Editing a nanobody against an HPt domain-containing protein

The surface this nanobody covers is an almost entirely helical face of an HPt domain-containing protein from Alphaproteobacteria, where hydrophobic side chains lie among polar and charged ones. Every effect described here rests on a computed assessment of a predicted interface, so neither structures nor outcomes are measured.

Target sequence: MTDTAPAPLALLDRDHLNAMTGGDQSLAVEVIEIFRHQAEIWSRLLDPMADRSQWADAAHTLKGASLGIGALRLASICEKAERLGRGEATPSRTAAAVMLGDVKDTLGDTLEAVARAAYELASPGPKRSS

Starting nanobody: EVQLLESGGGEVQPGGSLRLSCAASGFTFSSSAMSWYRQAPGKQREWVSVITNGGYTAYAESVKGRFTISRDNAKNTLYLQMSSLRAEDTAVYYCAKDIPVGGVPLAYWGQGTLVTVKP

Residues are numbered sequentially along each chain, not by an antibody scheme. At the start, the binder's framework and CDR2 cover target H37, I41, W42, R44 and L45. CDR2 also hydrogen-bonds to target D51 and D57, while CDR3 reaches target L27, I34, Q38 and W42. Each candidate is made by editing the template, the best nanobody so far.

1. What does P105L do in CDR3? Prediction: The candidate ranks worse, and the starting design remains the template. Binder P105 only grazes target L27 and E30, and the leucine version cannot be placed reliably, so the contacts leave the loss unexplained.

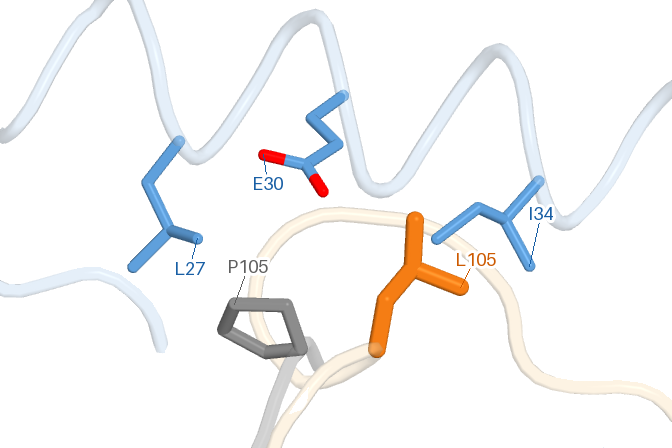
P105L overlaid on the earlier pose near target L27, E30 and I34, with the old side chain gray, the new one orange and target residues blue. In every panel, a dashed line is a polar contact in that particular model; the text counts only contacts that most of the models share.

2. How do S31D, N53S, Y56H and D98F fare together? Prediction: They are computed to be unfavorable and are dropped. Binder S31 and N53 have little contact to lose, but Y56 hydrogen-bonds to target D51, and D98 to target Q38. Phenylalanine cannot keep the latter bond, though with the new pose uncertain, no single edit can be blamed.

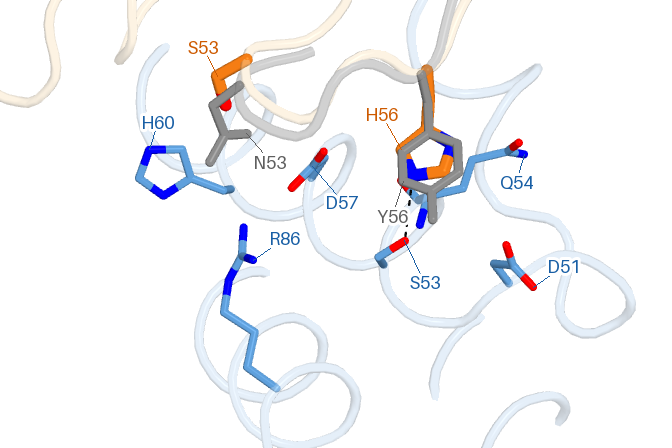
Y56H and N53S with target D51, S53, Q54, D57 and H60.

3. What if CDR2 takes T52Y, G54R, Y56N and T57I? Prediction: Binding is expected to be far weaker, so the template stays. Binder T52 and the backbone of G54 both hydrogen-bond to target D57. Larger side chains may crowd that arrangement, but there is no dependable pose to confirm it.

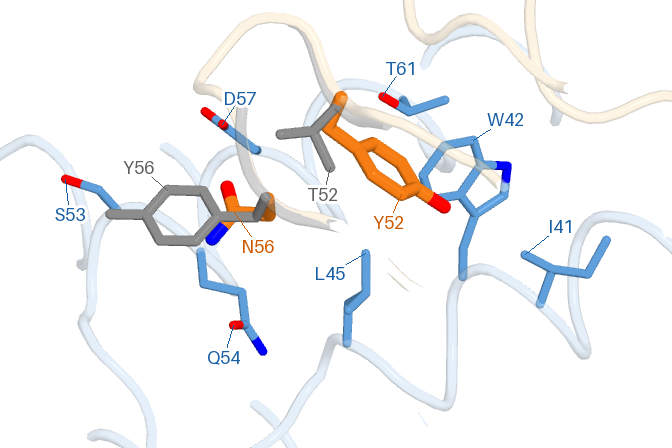
Y56N and T52Y overlaid on the earlier pose near target W42, Q54 and D57.

4. What comes of Y56H, D98F, V104L and L106I? Prediction: The set ranks worse and is discarded. It replaces the hydrogen-bond partners of target D51 and Q38 and enlarges the valine resting on target L27, while binder L106 has no consistent contact. The candidate's own contacts are unresolved.

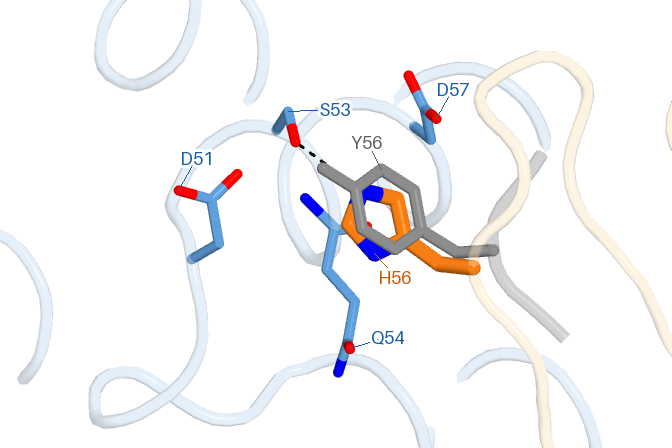
Y56H beside target D51, S53, Q54 and D57.

5. Where do N53Y, Y56N, D98N and P105H leave the design? Prediction: It is predicted to bind more weakly, and the template is unchanged. Binder N53 and P105 are peripheral, whereas the Y56 ring lies against target D51, S53 and Q54. Losing that ring may contribute, although the edited complex is too uncertain to tell.

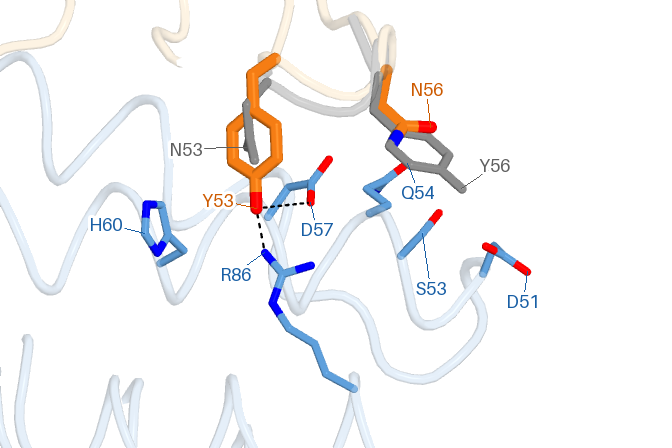
Y56N and N53Y with target D51, Q54, D57, H60 and R86.

6. What is the effect of G55L, Y56H, Y59G and V101I? Prediction: The combination is computed to be unfavorable and is not kept. Of the binder residues replaced, only Y56 has substantial contacts; the others skim target D57, R44 and G68. Without a reliable pose, lost packing cannot be told apart from a change in loop shape.

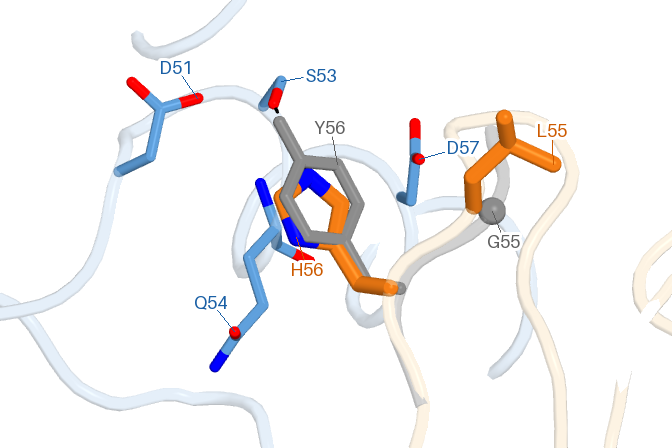
Y56H and G55L near target D51, S53, Q54 and D57.

7. How does a candidate with A33G, T52S, Y56F and D98Y compare? Prediction: It is predicted to bind far more tightly and becomes the template. Binder Y98 trades the aspartate's hydrogen bond to target Q38 and contact with W42 for packing against target I34, Q38 and A65, a partly hydrophobic patch that plausibly suits a ring. Binder G33 largely withdraws from target W42, while S52 now meets that tryptophan and keeps the bond to target D57. Binder F56 retains the tyrosine's packing without its hydrogen bond, and the S31 backbone gains a bond to target H60. The credit belongs to the four edits as a group.

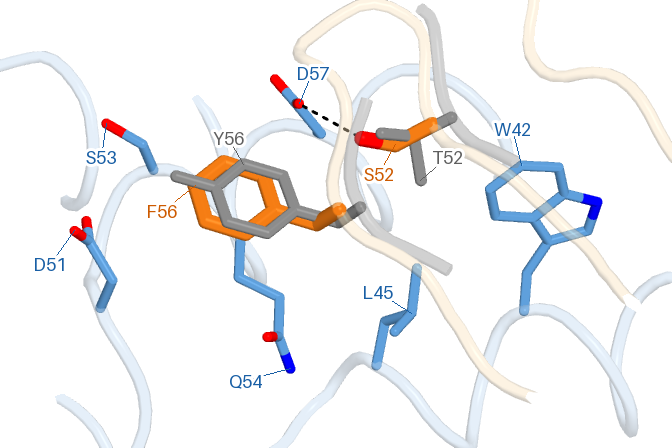
Y56F and T52S with target W42, D51, S53, Q54 and D57.

8. What does P105L do on this template? Prediction: It ranks about level, so proline stays. Binder P105 has no consistent contact here, while leucine nestles against target F35, A65, G68 and I69 and forms a backbone-to-backbone hydrogen bond with G68. The binder's G103 backbone also bonds to target H16. However, binder Y98 loses target A65 and binder L106 loses target I34, which may offset the gains. The same edit ranks worse on the starting design, so context matters.

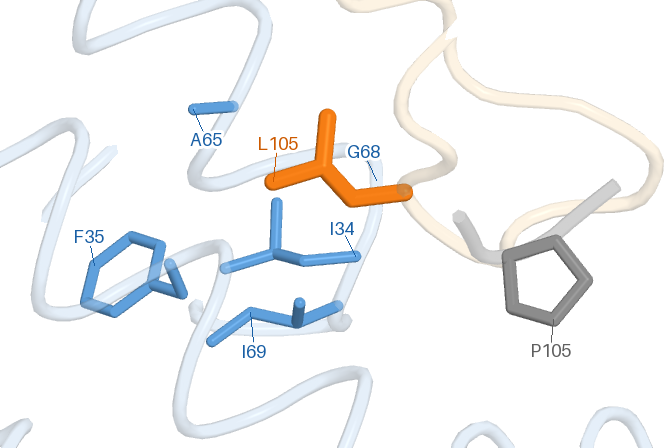
P105L near target F35, A65, G68 and I69, with the old binder overlaid on the new pose.

9. What about F56H alone? Prediction: The edit is computed to be unfavorable, and phenylalanine is retained. Histidine still lies against target S53 and Q54 and adds hydrogen bonds to S53 and the Q54 backbone, but it no longer packs against target D51. The larger ring's coverage seems to be worth more than those bonds.

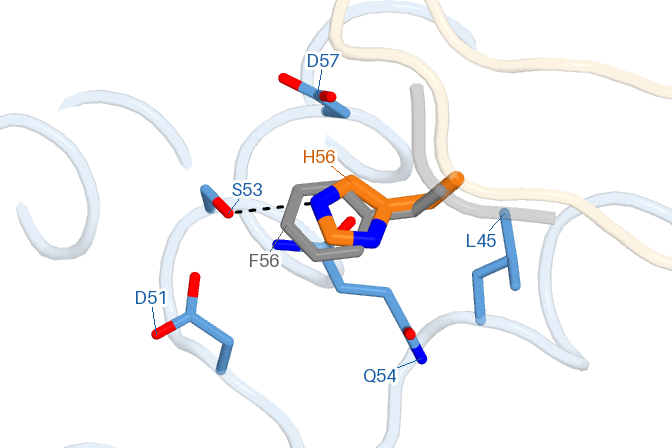
F56H beside target L45, D51, S53 and Q54.

10. How do N53Y, G54N, G55H and F56L fare in CDR2? Prediction: They rank far worse and are set aside. The edits remove the ring at binder position 56 and both adjacent glycines, including the one whose backbone bonds to target D57. Glycine allows turns that other residues resist, so the loop may be strained, but no trustworthy pose emerges.

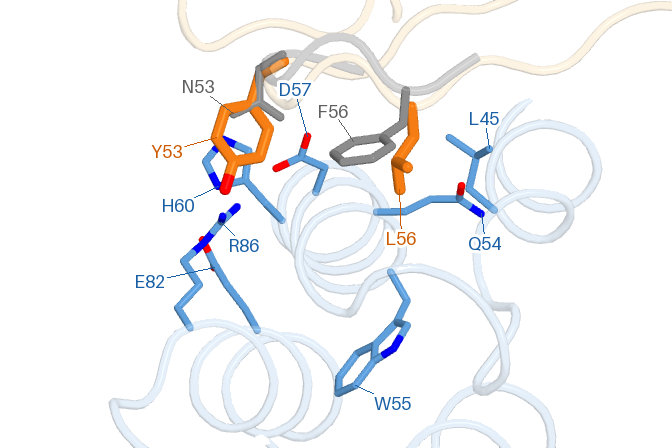
F56L and N53Y overlaid on the earlier pose near target Q54, D57, H60 and R86.

11. What happens with G33Q in CDR1? Prediction: Binding is expected to be much weaker, and glycine stays. Binder G33 sits just within reach of target W42 and T61. The glutamine version has no settled pose; a likely reading is that a long polar side chain lacks room there.

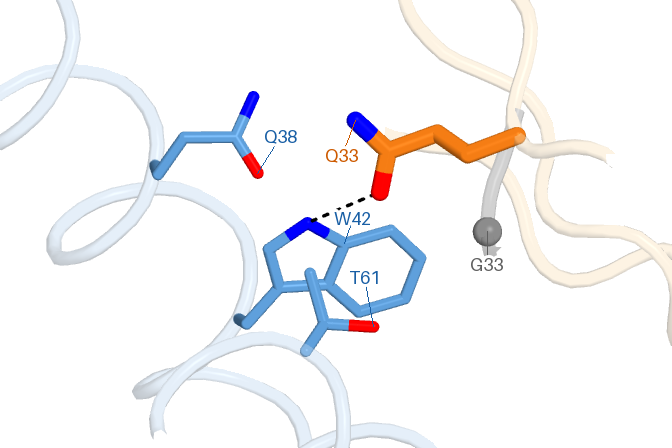
G33Q with target Q38, W42 and T61.

12. How does F56I compare with the template? Prediction: It ranks far worse and is dropped. The flat ring of binder F56 rests along target D51, S53 and Q54, whereas branched isoleucine yields no reliable placement. This suggests that hydrophobicity alone is not enough, and that aromatic shape matters.

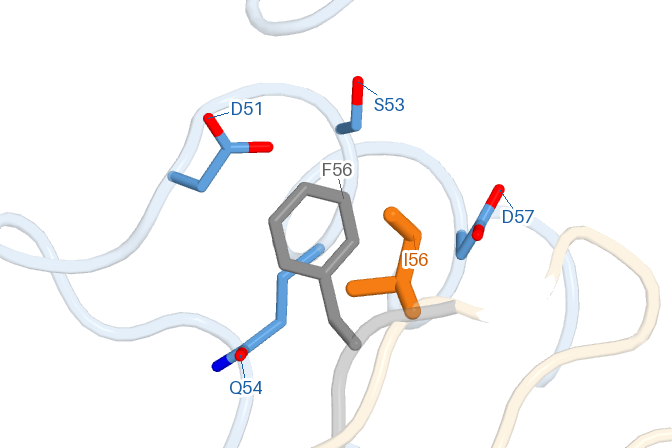
F56I beside target D51, S53, Q54 and D57.

13. What does Y59F, the removal of a hydroxyl, do? Prediction: It is computed to be favorable and joins the template. Either ring only brushes target R44. Elsewhere, binder P100 gains contact with target A65 and binder L106 loses target I34, but these shifts do not clearly explain the improvement.

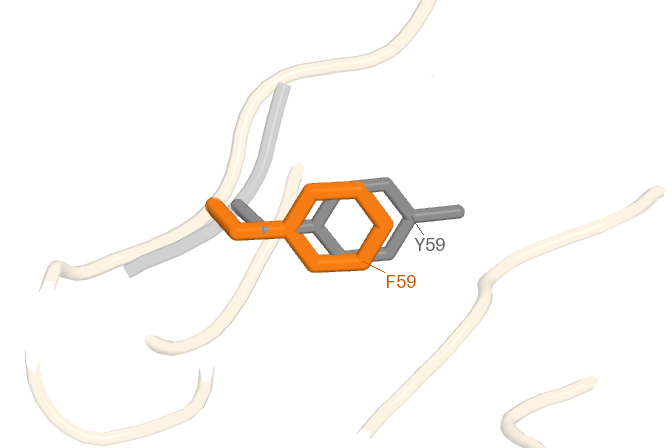
Y59F, with no target residue close enough to be drawn.

14. What follows from N53F? Prediction: The candidate is predicted to bind more tightly and becomes the template. The binder's asparagine makes only glancing contact with target D57, H60 and R86, while phenylalanine settles against D57 and H60. The ring probably covers surface that the shorter side chain leaves open. Tyrosine here appears only among other edits, in candidates 5 and 10, so those losses do not argue against a ring.

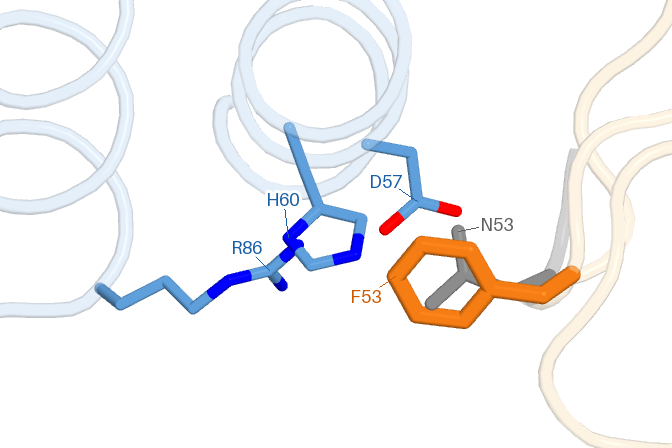
N53F with target D57, H60 and R86.

15. What if V50S, S52G, G54R and P105R come together? Prediction: The candidate ranks far worse, leaving the template as it is. Binder V50 lies on target I41 and W42, binder S52 and G54 bond to target D57, and binder P105 by now rests on target M20, V31 and G68. Putting polar groups on hydrophobic patches and deleting the serine hydroxyl could each be costly, though the resulting pose is uncertain.

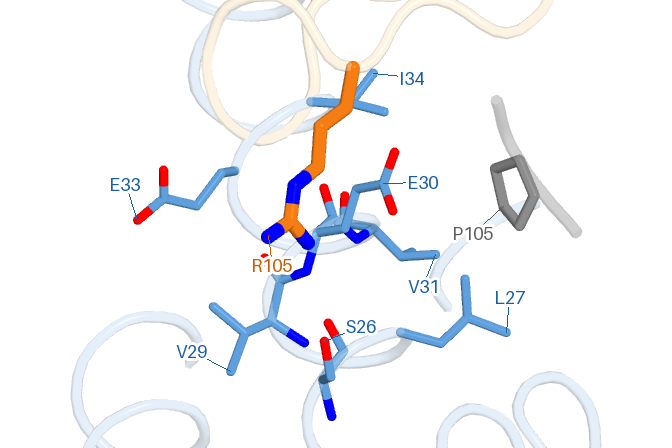
P105R overlaid on the earlier pose near target L27, E30, V31 and I34.

16. What is the effect of V50F by itself? Prediction: It is computed to be strongly unfavorable, so valine remains. Binder V50 already fits against target I41 and W42, and the phenylalanine version cannot be placed with confidence. Since both side chains are hydrophobic, excess bulk is the likely problem.

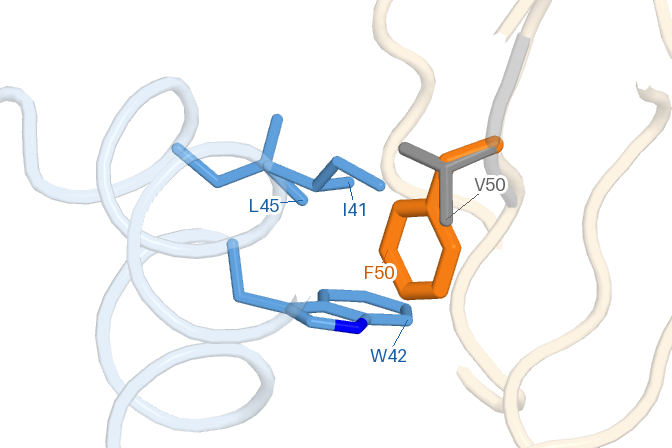
V50F overlaid on the earlier pose near target I41, W42 and L45.

17. How does F59L fare? Prediction: The edit is computed to be neutral, and the template keeps F59. Leucine, like phenylalanine, just skims target R44, so this position does not appear to need a ring.

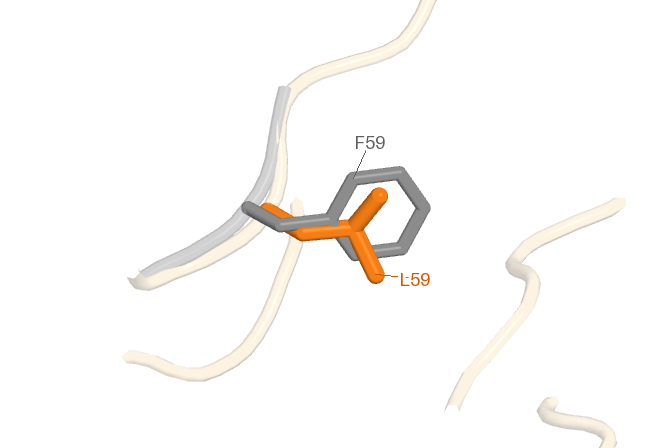
F59L, with no target residue near enough to show.

18. What does P100I do in CDR3? Prediction: The candidate is predicted to bind far more weakly and is not kept. Binder P100 sits against target G64 and A65, while isoleucine meets G64 and G68. Binder V104 also loses target L27, and binder P105 exchanges target G68 for I69. These spreading changes suggest that proline's rigid ring holds the loop in shape.

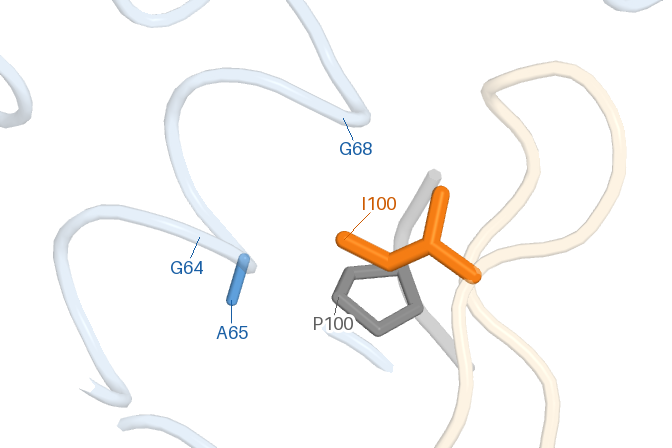
P100I beside target G64, A65 and G68.

The best design is candidate 14, which ranks far better than the start and has a confidently predicted interface. It carries A33G, T52S, N53F, Y56F, Y59F and D98Y.

Final nanobody: EVQLLESGGGEVQPGGSLRLSCAASGFTFSSSGMSWYRQAPGKQREWVSVISFGGFTAFAESVKGRFTISRDNAKNTLYLQMSSLRAEDTAVYYCAKYIPVGGVPLAYWGQGTLVTVKP

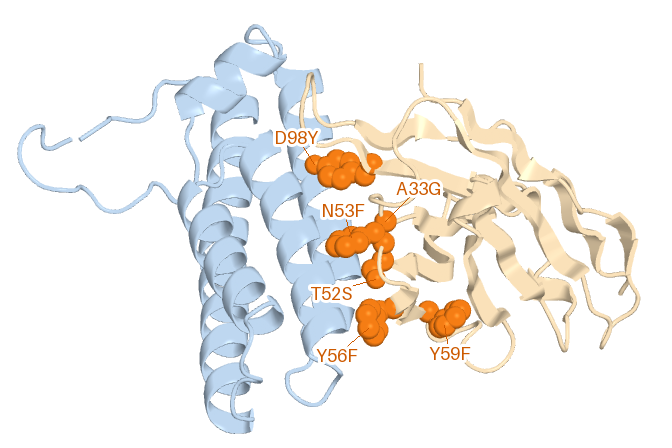
The whole final complex, with the target pale blue, the binder pale orange and side chains that differ from the start as orange spheres.

What does this target want from a binder? The predictions favor compact residues around target I41 and W42: valine at binder position 50, with G33 and S52 supported as part of a group of edits. Binder S52 and the G54 backbone hydrogen-bond to target D57. In the binder's framework, Y37 meets target H37 and W47 covers target I41 and R44, though neither is tested by an edit.

Around that center, the predictions favor aromatic rings: binder F53 on target D57 and H60, binder F56 along target D51, S53 and Q54, and binder Y98, never tested alone, on target I34, Q38 and A65. In CDR3 they favor proline at 100 against target G64 and A65, with binder V104 and P105 covering target L27, M20 and V31. The changes to avoid, by these computations, are a long side chain at binder position 33, bulk at 50, a smaller polar ring or a branched aliphatic group at 56, and loss of the proline at 100.